# Antibody Fv design against a Chthoniobacterales response regulator

The target is a response regulator transcription factor from Chthoniobacterales bacterium.

Target sequence: MRVLIADDERAFATTFADLLRSCGHEVVDVVFSGLDAIRSYHRHRPDVVLMDFNMARLNGLTACRNILSSDPAGRIIFLTGVSNAADLDPLLSGAIASLRKPIKVQELEDVLRNLQGGPAAPAQADGK

Starting Fv, numbered sequentially along each chain: VH: QVQLKESGPGLVAPSQSLSITCTVSGFSLTSFNINWVRQPPEKGLEWLGMITNLGDTLYNSALKSRLSITKDNSKSQVFLKMNSLQTDDTARYYCAMNYGNPGLYYWGQGTLVTVSA VL: NIMMTQSPSSLAVSAGEKVTMSCKSSQSLSWEGGTINSLAWYQQKPGQSPKLLIYWASTRASGVPDRFTGSGSGTDFTLTINSVQTEDLAVYYCHQAYSGITFGGGTKLEIK

A model of the two together, with the target as the first chain:
């Protein structure tokens, strides 16, 4: 899996990148601002972006919305250290999930597996 | 299979509190968010609020002072509490969820709550 | 607060006809970058729960027939049913999710 990490906690971001690599994932870039996340997304076209919500200069929600405006198929997972994550809900942000730091690589893999293998359209749409 | 089912009191007197339970199956409340929406008879939909997988809440600002959303992850239950009921709180109350999508894909059947003296 | 206005409040058409209905917001729902609008359409048949039809103004939800088409941007949005079927009898709601969540008042579609 090709992963972009956008998180201004540099020690966490670089340590988590190393953990992801040891689990067989490719970390295409590690960036420390929302603006750099947008630029790196366009350059690398990752399979998933791990986005910290509270970044200086450009927050994660704004960066998420900018990426999705250029690539609606983009897959963004928020990593958050804040207590109120409701504004990151897919209805508002378009991100596919939010996870609270600290996280384990297994948690991330479980979320991606569940969403990749998740249920089809609502049963009403299939004429049940 | 994802399912949501609301259960509530049916009839409640004015000035009392409403408690409704949304029981979910087919997914974990530790992974997905739950929304509450109500619909008065012959009227439109009104969003009430949500609780996230992490336990954070967001409420409709017009109703925030009267609302509380909580959950029990181990029982797969989400609870809506509304205080100080009036007759115009008579509505069908739904729980709904997006399953990672930018729209509410899965809805319960809703439960009718009538507020009457 | 973003207000959502739907029109008409009701309409009646014959099966096979094309239907359009309007949803307008009090402020732009367009994300910076301009291609995504935080608008969704729902169908509610009599006695049923709402069903998601369209999200991000123009993307059909999985399993929704292609006769349902969403269009528009900014503050003006349209749901089109290209050839109405008898099972399309319903009230149709839009909602915004740009800032908070607000539903429109609905458009009731009847089949003559």
């Amino acid at each position: 899996m090709r992963v972009l990490i956008a998180d201004d906690e540099r020690a966490f971001a670089t340590t988590f990148a190393d953990l992801l690599r040891s689990c067989g994932h490719e970390v295409v870039d590690v960036v420390f601002s929302g603006l750099d996340a947008i630029r790196s997304y366009h350059r690398h076209r990752p399979d998933v972006v791990l986005m910290d919500f509270n970044m200086a200069r450009l927050n994660g929600l704004t960066a998420c919305r900018n990426i999705l405006s250029s690539d609606p198929a983009g897959r963004i997972i928020f990593l958050t250290g804040v207590s109120n994550a409701a504004d990151l809900d897919p209805l508002l942000s378009g991100a596919i999930a939010s996870l609270r730091k600290p996280i384990k690589v297994q948690e991330l893999e479980d979320v991606l597996r569940n969403l990749q293998g998740g249920p089809a359209a609502p049963a009403q749409a299939d004429g049940k | 299979q994802v399912q949501l089912k609301e259960s509530g009191p049916g009839l409640v007197a004015p000035s009392q509190s409403l408690s409704i339970t949304c029981t979910v199956s087919g997914f974990s409340l530790t992974s997905f968010n739950i929304n509450w929406v109500r619909q008065p008879p012959e009227k439109g939909l009104e969003w009430l609020g949500m609780i996230t997988n992490l336990g954070d809440t967001l409420y409709n600002s017009a109703l925030k002072s009267r609302l509380s959303i909580t959950k029990d992850n181990s029982k797969s239950q989400v609870f809506l509490k509304m205080n100080s009921l009036q007759t115009d709180d008579t509505a069908r109350y739904y729980c709904a969820m997006n399953y990672g999508n930018p729209g509410l894909y899965y809805w319960g059947q809703g439960t009718l709550v009538t507020v009457s003296a | 607060n973003i207000m959502m206005t739907q029109s008409p409040s009701s309409l009646a058409v014959s099966a096979g006809e094309k239907v359009t209905m309007s949803c307008k917001s009090s402020q732009s729902l367009s994300w910076e970058g301009g291609t995504i609008n935080s608008l969704a359409w729902y169908q509610q048949k009599p006695g049923q729960s709402p069903k998601l039809l369209i999200y991000w103004a123009s993307t059909r939800a999985s399993g929704v027939p292609d006769r349902f088409t969403g269009s528009g941007s900014g503050t003006d949005f349209t749901l089109t049913i290209n050839s109405v079927q008898t099972e399309d009898l319903a009230v149709y709601y839009c909602h915004q999710a740009y800032s908070g969540i607000t539903f429109g008042g609905g458009t009731k579609l009847e089949i003559k």

All structures and binding outcomes here are computed predictions, not measurements.

## Round 1: heavy N98D

With heavy N98D, predicted binding is far weaker than that of the starting design. Heavy N98, in CDR-H3, hydrogen bonds to target D89 and rests against target P90. The variant cannot be placed reliably on the target, so its contacts are unknown. Aspartate is close to asparagine in size but cannot donate a hydrogen bond, and its negative charge probably repels D89. The starting sequence remains the working design.

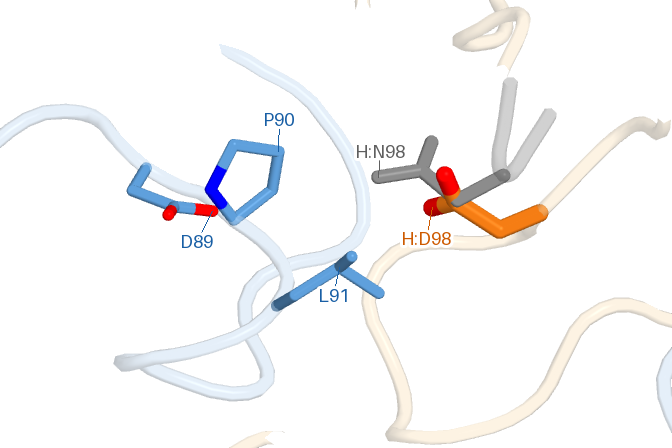
Heavy N98D near target D89, P90 and L91, with the old side chain gray, the new one orange and target residues blue. In every panel, a dashed line is a polar contact in that particular model; the text counts only contacts that most of the models share.

## Round 2: heavy S31W + heavy Y105W

Predicted binding after heavy S31W + heavy Y105W improves. Heavy S31 in CDR-H1 has no lasting contact, whereas tryptophan reaches target D110 and V111 on a helix. In CDR-H3, heavy W105 keeps the tyrosine's contact with target P122 and adds P119. Nearby, heavy Y99 trades target G118 for L115, while light Y98 loses its backbone hydrogen bond to target R65.

Both larger rings plausibly bury more surface, though their contributions cannot be separated. Both enter the working design.

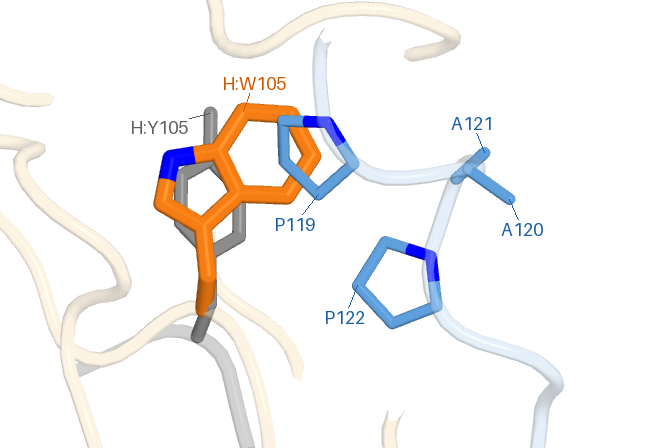
Heavy Y105W beside target P119, A120, A121 and P122.

## Round 3: heavy L54F

In this binder, heavy L54F is predicted to strengthen binding. The CDR-H2 leucine touches target A85 and R100. Phenylalanine keeps R100 and spreads across T80, V82, S83 and L99, where target strands meet a loop. A broad, flat ring appears to cover this partly nonpolar patch better than a branched chain.

Heavy G26 and Y99 also gain hydrogen bonds to target N114, while the contacts with target P122 and a bond from heavy D56 to the target A85 backbone disappear. Heavy F54 is carried forward.

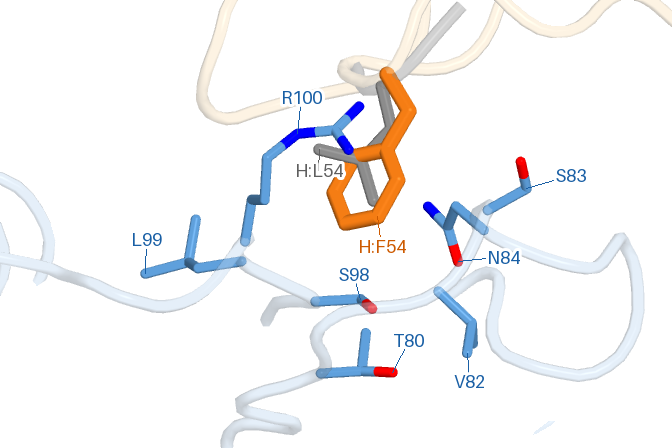
Heavy L54F among target T80, V82, S83, L99 and R100.

## Round 4: heavy N33L + light S99D

Once heavy N33L + light S99D is introduced, the Fv is expected to bind far more weakly, and it has no dependable bound position. Heavy N33 in CDR-H1 hydrogen bonds to target D89, which leucine cannot do. Light S99 in CDR-L3 has no consistent contact, and aspartate adds a charge there. Depriving D89 of a polar partner is the more direct explanation, but either replacement could be responsible. Neither is kept.

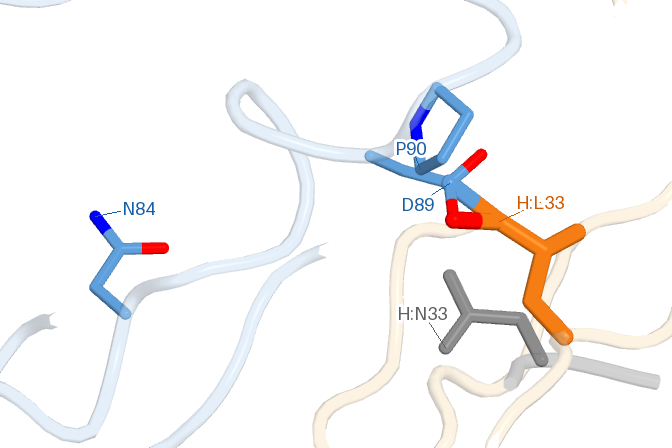
Heavy N33L near target N84, D89 and P90.

## Round 5: heavy L104F + heavy W105F

The variant with heavy L104F + heavy W105F is predicted to bind more tightly than the working design. Heavy F104 lies against target L91, as the leucine did, while heavy F105 gives up the tryptophan's contact with target P119. Light W56 gains a contact with target G94.

The ring at heavy 104 may cover L91 more fully, or the smaller neighbor may help CDR-H3 settle. The contacts alone do not decide this. Both replacements are retained.

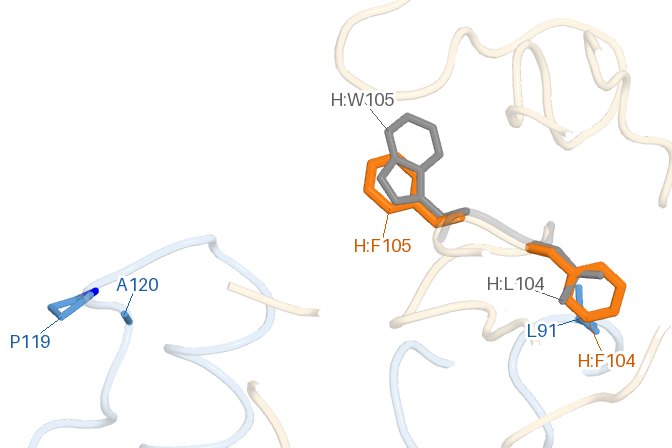
Heavy L104F and heavy W105F with target L91, P119 and A120.

## Round 6: heavy F27I + heavy N98Y + heavy F104N

Modelled binding after heavy F27I + heavy N98Y + heavy F104N falls sharply. Heavy 27 only grazes target N114 with either side chain. Heavy Y98 touches target P90 and L91, as the asparagine does by this stage. The clearest change is at heavy 104, where asparagine leaves L91 and merely brushes target A120 and P122.

Heavy F32 also loses target V111, and light W56 loses target G94. Removing nonpolar cover from L91 is a likely cost, although no replacement is tested alone. The working design is unchanged.

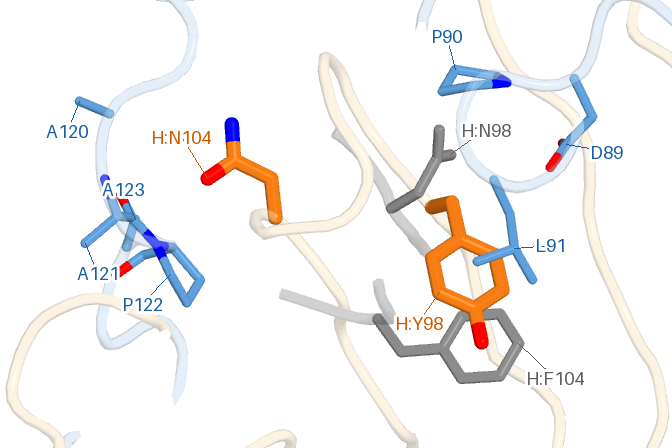
Heavy N98Y and heavy F104N with target D89, P90, L91, A120 and P122.

## Round 7: heavy D56G

Heavy D56G greatly reduces predicted binding and leaves the bound arrangement uncertain. Heavy D56 in CDR-H2 hydrogen bonds to the backbone of target N84. Glycine has no side chain to offer that loop, and its flexibility may also loosen the turn carrying heavy F54. The aspartate stays.

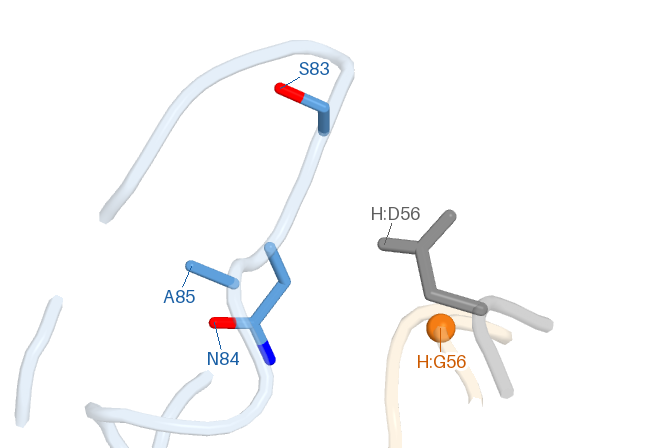
Heavy D56G, laid onto the working design's pose, beside target S83, N84 and A85.

## Round 8: heavy Y99T + light T35D

Once heavy Y99T + light T35D is introduced, the Fv becomes a much weaker binder in the model, with no trustworthy placement. Heavy Y99 lies against target N114 and L115 and hydrogen bonds to N114, including its backbone. Threonine is probably too short to span this helix end. Light T35 in CDR-L1 only skims target S69, but a charge there could carry its own cost. Both replacements are dropped.

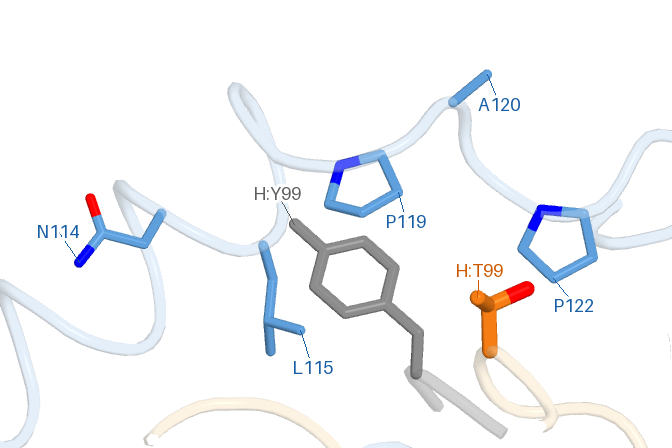
Heavy Y99T near target N114, L115 and P119.

## Round 9: heavy N98K + light W31E

Heavy N98K + light W31E gives far weaker predicted binding than the working design, and no reliable complex emerges. Heavy N98 sits against target P90 and L91, a nonpolar spot that may suit lysine poorly despite the nearby D89.

Light W31 in CDR-L1 covers target R65, L68 and S93. Glutamate could in principle pair with the arginine, but it cannot supply the ring's broad surface. Either change could explain the loss, and neither is adopted.

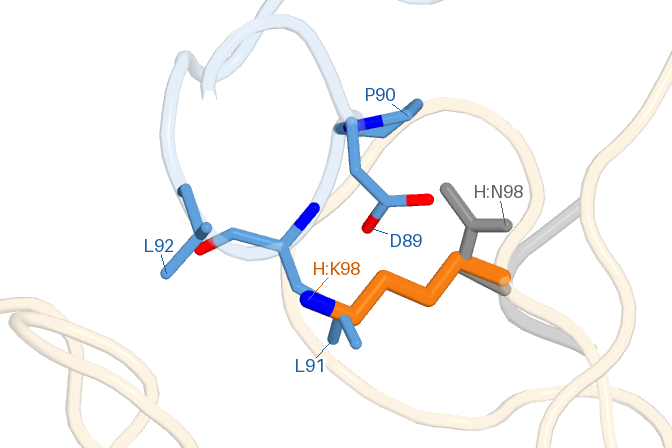
Heavy N98K, laid onto the working design's pose, near target D89, P90, L91 and L92.

## Round 10: heavy F32Y

Computed binding after heavy F32Y is greatly reduced. Heavy F32 in CDR-H1 rests on target V111 and L115. Tyrosine keeps L115 and adds a hydrogen bond to target N114, but loses V111. Heavy Y99 also shifts from target L115 toward P119, and heavy F54 picks up target S98.

With heavy N98 and Y99 in place, the new hydrogen bond apparently does not repay the disturbed nonpolar packing. The working design keeps heavy F32.

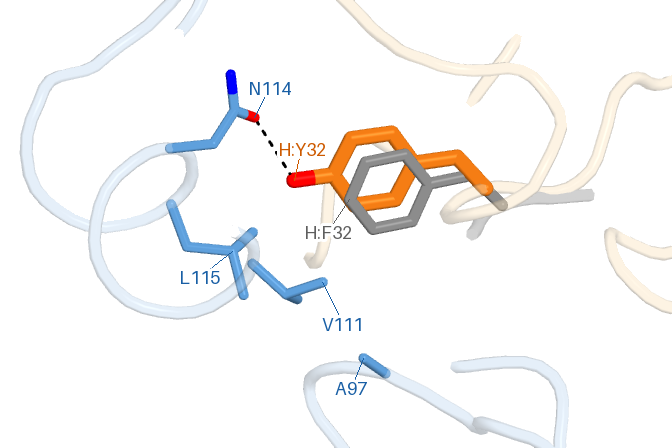
Heavy F32Y with target A97, V111, N114 and L115.

## Round 11: heavy G100T + heavy P102L

In this binder, heavy G100T + heavy P102L is predicted to weaken binding severely, and the variant finds no convincing position on the target. Heavy G100 lightly touches target P90, A95, I96 and L115, while heavy P102 grazes P90 and L91.

Glycine and proline often set a loop's shape, so these residues may matter more than their faint contacts suggest. Larger side chains could distort CDR-H3 or crowd the target. The pair is set aside.

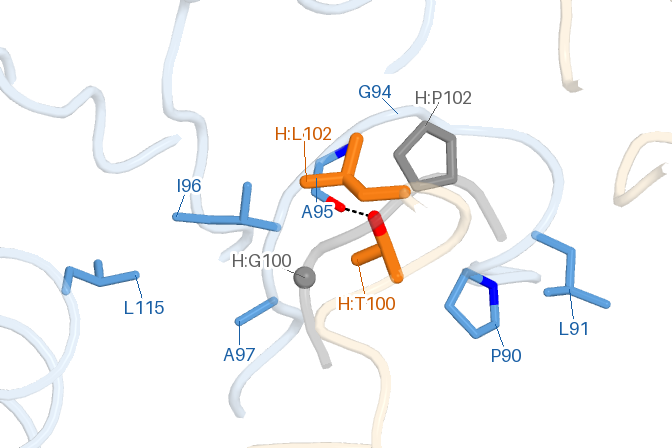
Heavy G100T and heavy P102L near target P90, L91, A95, I96 and L115.

## Round 12: heavy F27V + heavy F54L

Once heavy F27V + heavy F54L is introduced, expected binding is far weaker. Heavy V27 loses the phenylalanine's faint contact with target N114. Heavy L54 keeps target L99 and R100, adds S98 and forms a backbone hydrogen bond to R100, but withdraws from T80, V82, S83 and N84. Heavy G26, F32 and N98 lose their links to target N114, V111 and P90, respectively.

The result agrees with round 3 in favoring a ring at heavy 54, though a smaller residue at heavy 27 may also unsettle CDR-H1. Both phenylalanines stay.

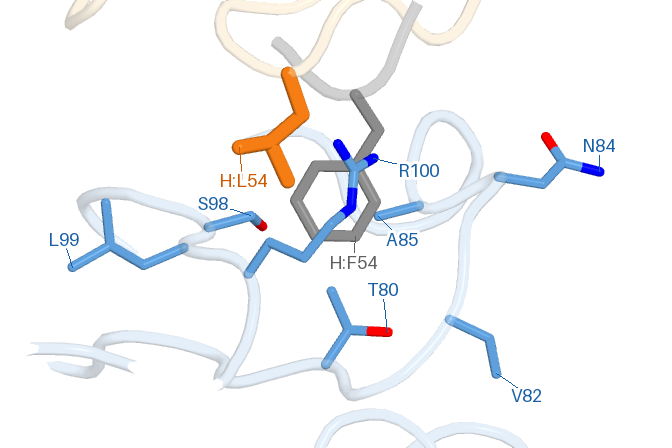
Heavy F54L among target T80, V82, N84, S98, L99 and R100.

## Round 13: heavy F32Y + heavy N98P + heavy Y99F

The Fv carrying heavy F32Y + heavy N98P + heavy Y99F is predicted to bind more tightly than the working design. As in round 10, heavy Y32 exchanges target V111 for a hydrogen bond to N114. Heavy F99 gives up the tyrosine's bonds to N114 but still lies against N114 and L115, and extends to target G118 and P119. Heavy P98 keeps target P90 and L91. Heavy P102 now rests on L91, while heavy F54 loses target S83.

Heavy F32Y alone is strongly unfavorable, so its neighbors appear to matter. Removing the hydroxyl at heavy 99 may leave N114 to heavy Y32 while preserving cover on L115, and proline may stiffen CDR-H3. All three are carried forward together.

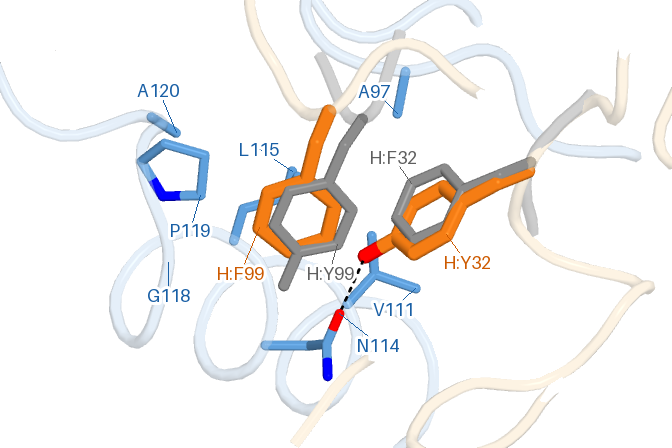
Heavy Y99F and heavy F32Y with target V111, N114, L115, G118 and P119.

## Round 14: heavy G26Q + heavy D56E

Predicted binding after heavy G26Q + heavy D56E is reduced. Heavy G26 in CDR-H1 makes a backbone hydrogen bond to target N114, which the glutamine only brushes. Heavy D56 now just rests on target S83, whereas the longer glutamate lies along S83, N84 and A85 and hydrogen bonds to S83 and the N84 and A85 backbone. Heavy W31 also gains target L99.

These added contacts do not account for the decline. Losing the glycine's backbone geometry, or immobilizing a longer charged side chain, may outweigh them. Neither replacement is kept.

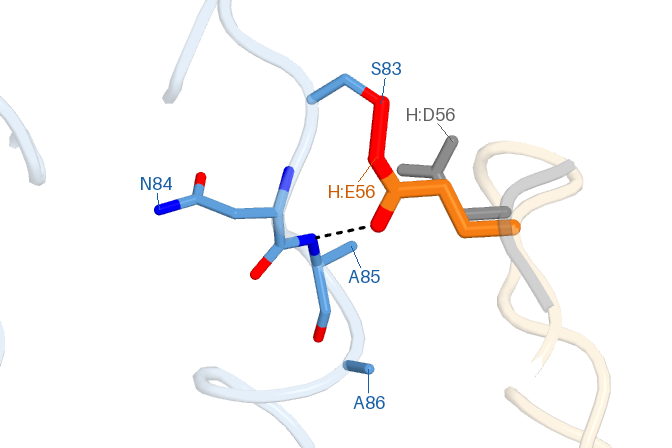
Heavy D56E beside target S83, N84, A85 and A86.

## Round 15: heavy F99W + heavy F105D

In this binder, heavy F99W + heavy F105D lowers predicted binding substantially. Heavy W99 retains target P119 but leaves N114, L115 and G118. Heavy D105 loses the contact that phenylalanine by now makes with P119. Heavy G26, W31 and Y32 all lose their hold on N114, although heavy D56 regains the target N84 backbone and light I36 meets target S69.

Tryptophan may be too bulky for this helix end, and aspartate is probably a poor partner for proline. Their effects cannot be separated, and the working design stands.

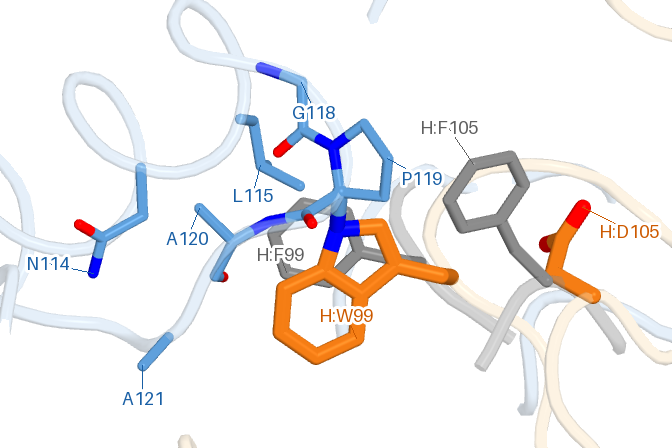
Heavy F99W and heavy F105D with target N114, L115, G118 and P119.

## The final design

The best design is the one from round 13: VH: QVQLKESGPGLVAPSQSLSITCTVSGFSLTWYNINWVRQPPEKGLEWLGMITNFGDTLYNSALKSRLSITKDNSKSQVFLKMNSLQTDDTARYYCAMPFGNPGFFYWGQGTLVTVSA VL: NIMMTQSPSSLAVSAGEKVTMSCKSSQSLSWEGGTINSLAWYQQKPGQSPKLLIYWASTRASGVPDRFTGSGSGTDFTLTINSVQTEDLAVYYCHQAYSGITFGGGTKLEIK

It differs from the start by heavy S31W + F32Y + L54F + N98P + Y99F + L104F + Y105F, with the light chain unchanged. Its predicted binding is far stronger, and its interface is modelled with confidence.

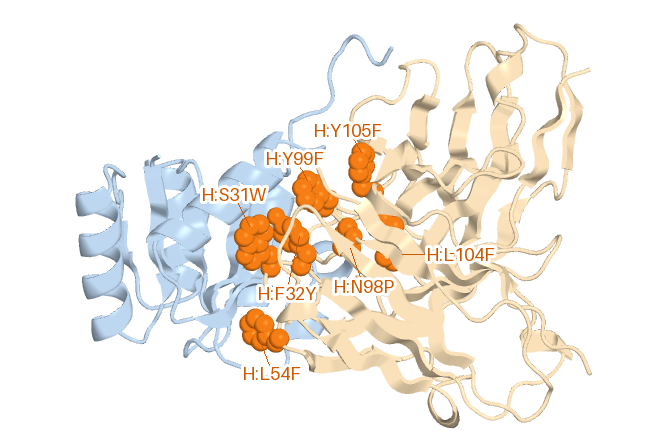
The final complex, with the target pale blue, the binder pale orange and side chains that differ from the start shown as orange spheres.

## What this target wants from a binder

The predictions favor aromatic cover on several patches. The best isolated evidence supports phenylalanine at heavy 54, against target T80, V82, L99 and R100. Evidence from combined replacements favors heavy W31 on the target helix bearing D110 and V111, heavy F99 across target N114 to P119, and heavy F104 with P98 around target P90 and L91. Heavy Y32 is favored only in the company of heavy P98 and F99. Light W31 and W56 cover the surface around target L68 and are worth preserving.

Among polar and loop-shaping residues, the predictions support keeping heavy N33 facing target D89, heavy D56 beside the target S83 loop, and heavy G26, G100 and P102. They disfavor a negative charge at heavy 98 and glycine at heavy 56. With less certainty about the individual cause, they also disfavor shrinking heavy F27, a much smaller or larger residue at heavy 99, and polar substitutes for the rings at heavy 104, heavy 105 and light 31. An extra hydrogen bond does not ensure better predicted binding, particularly when nearby nonpolar packing is lost.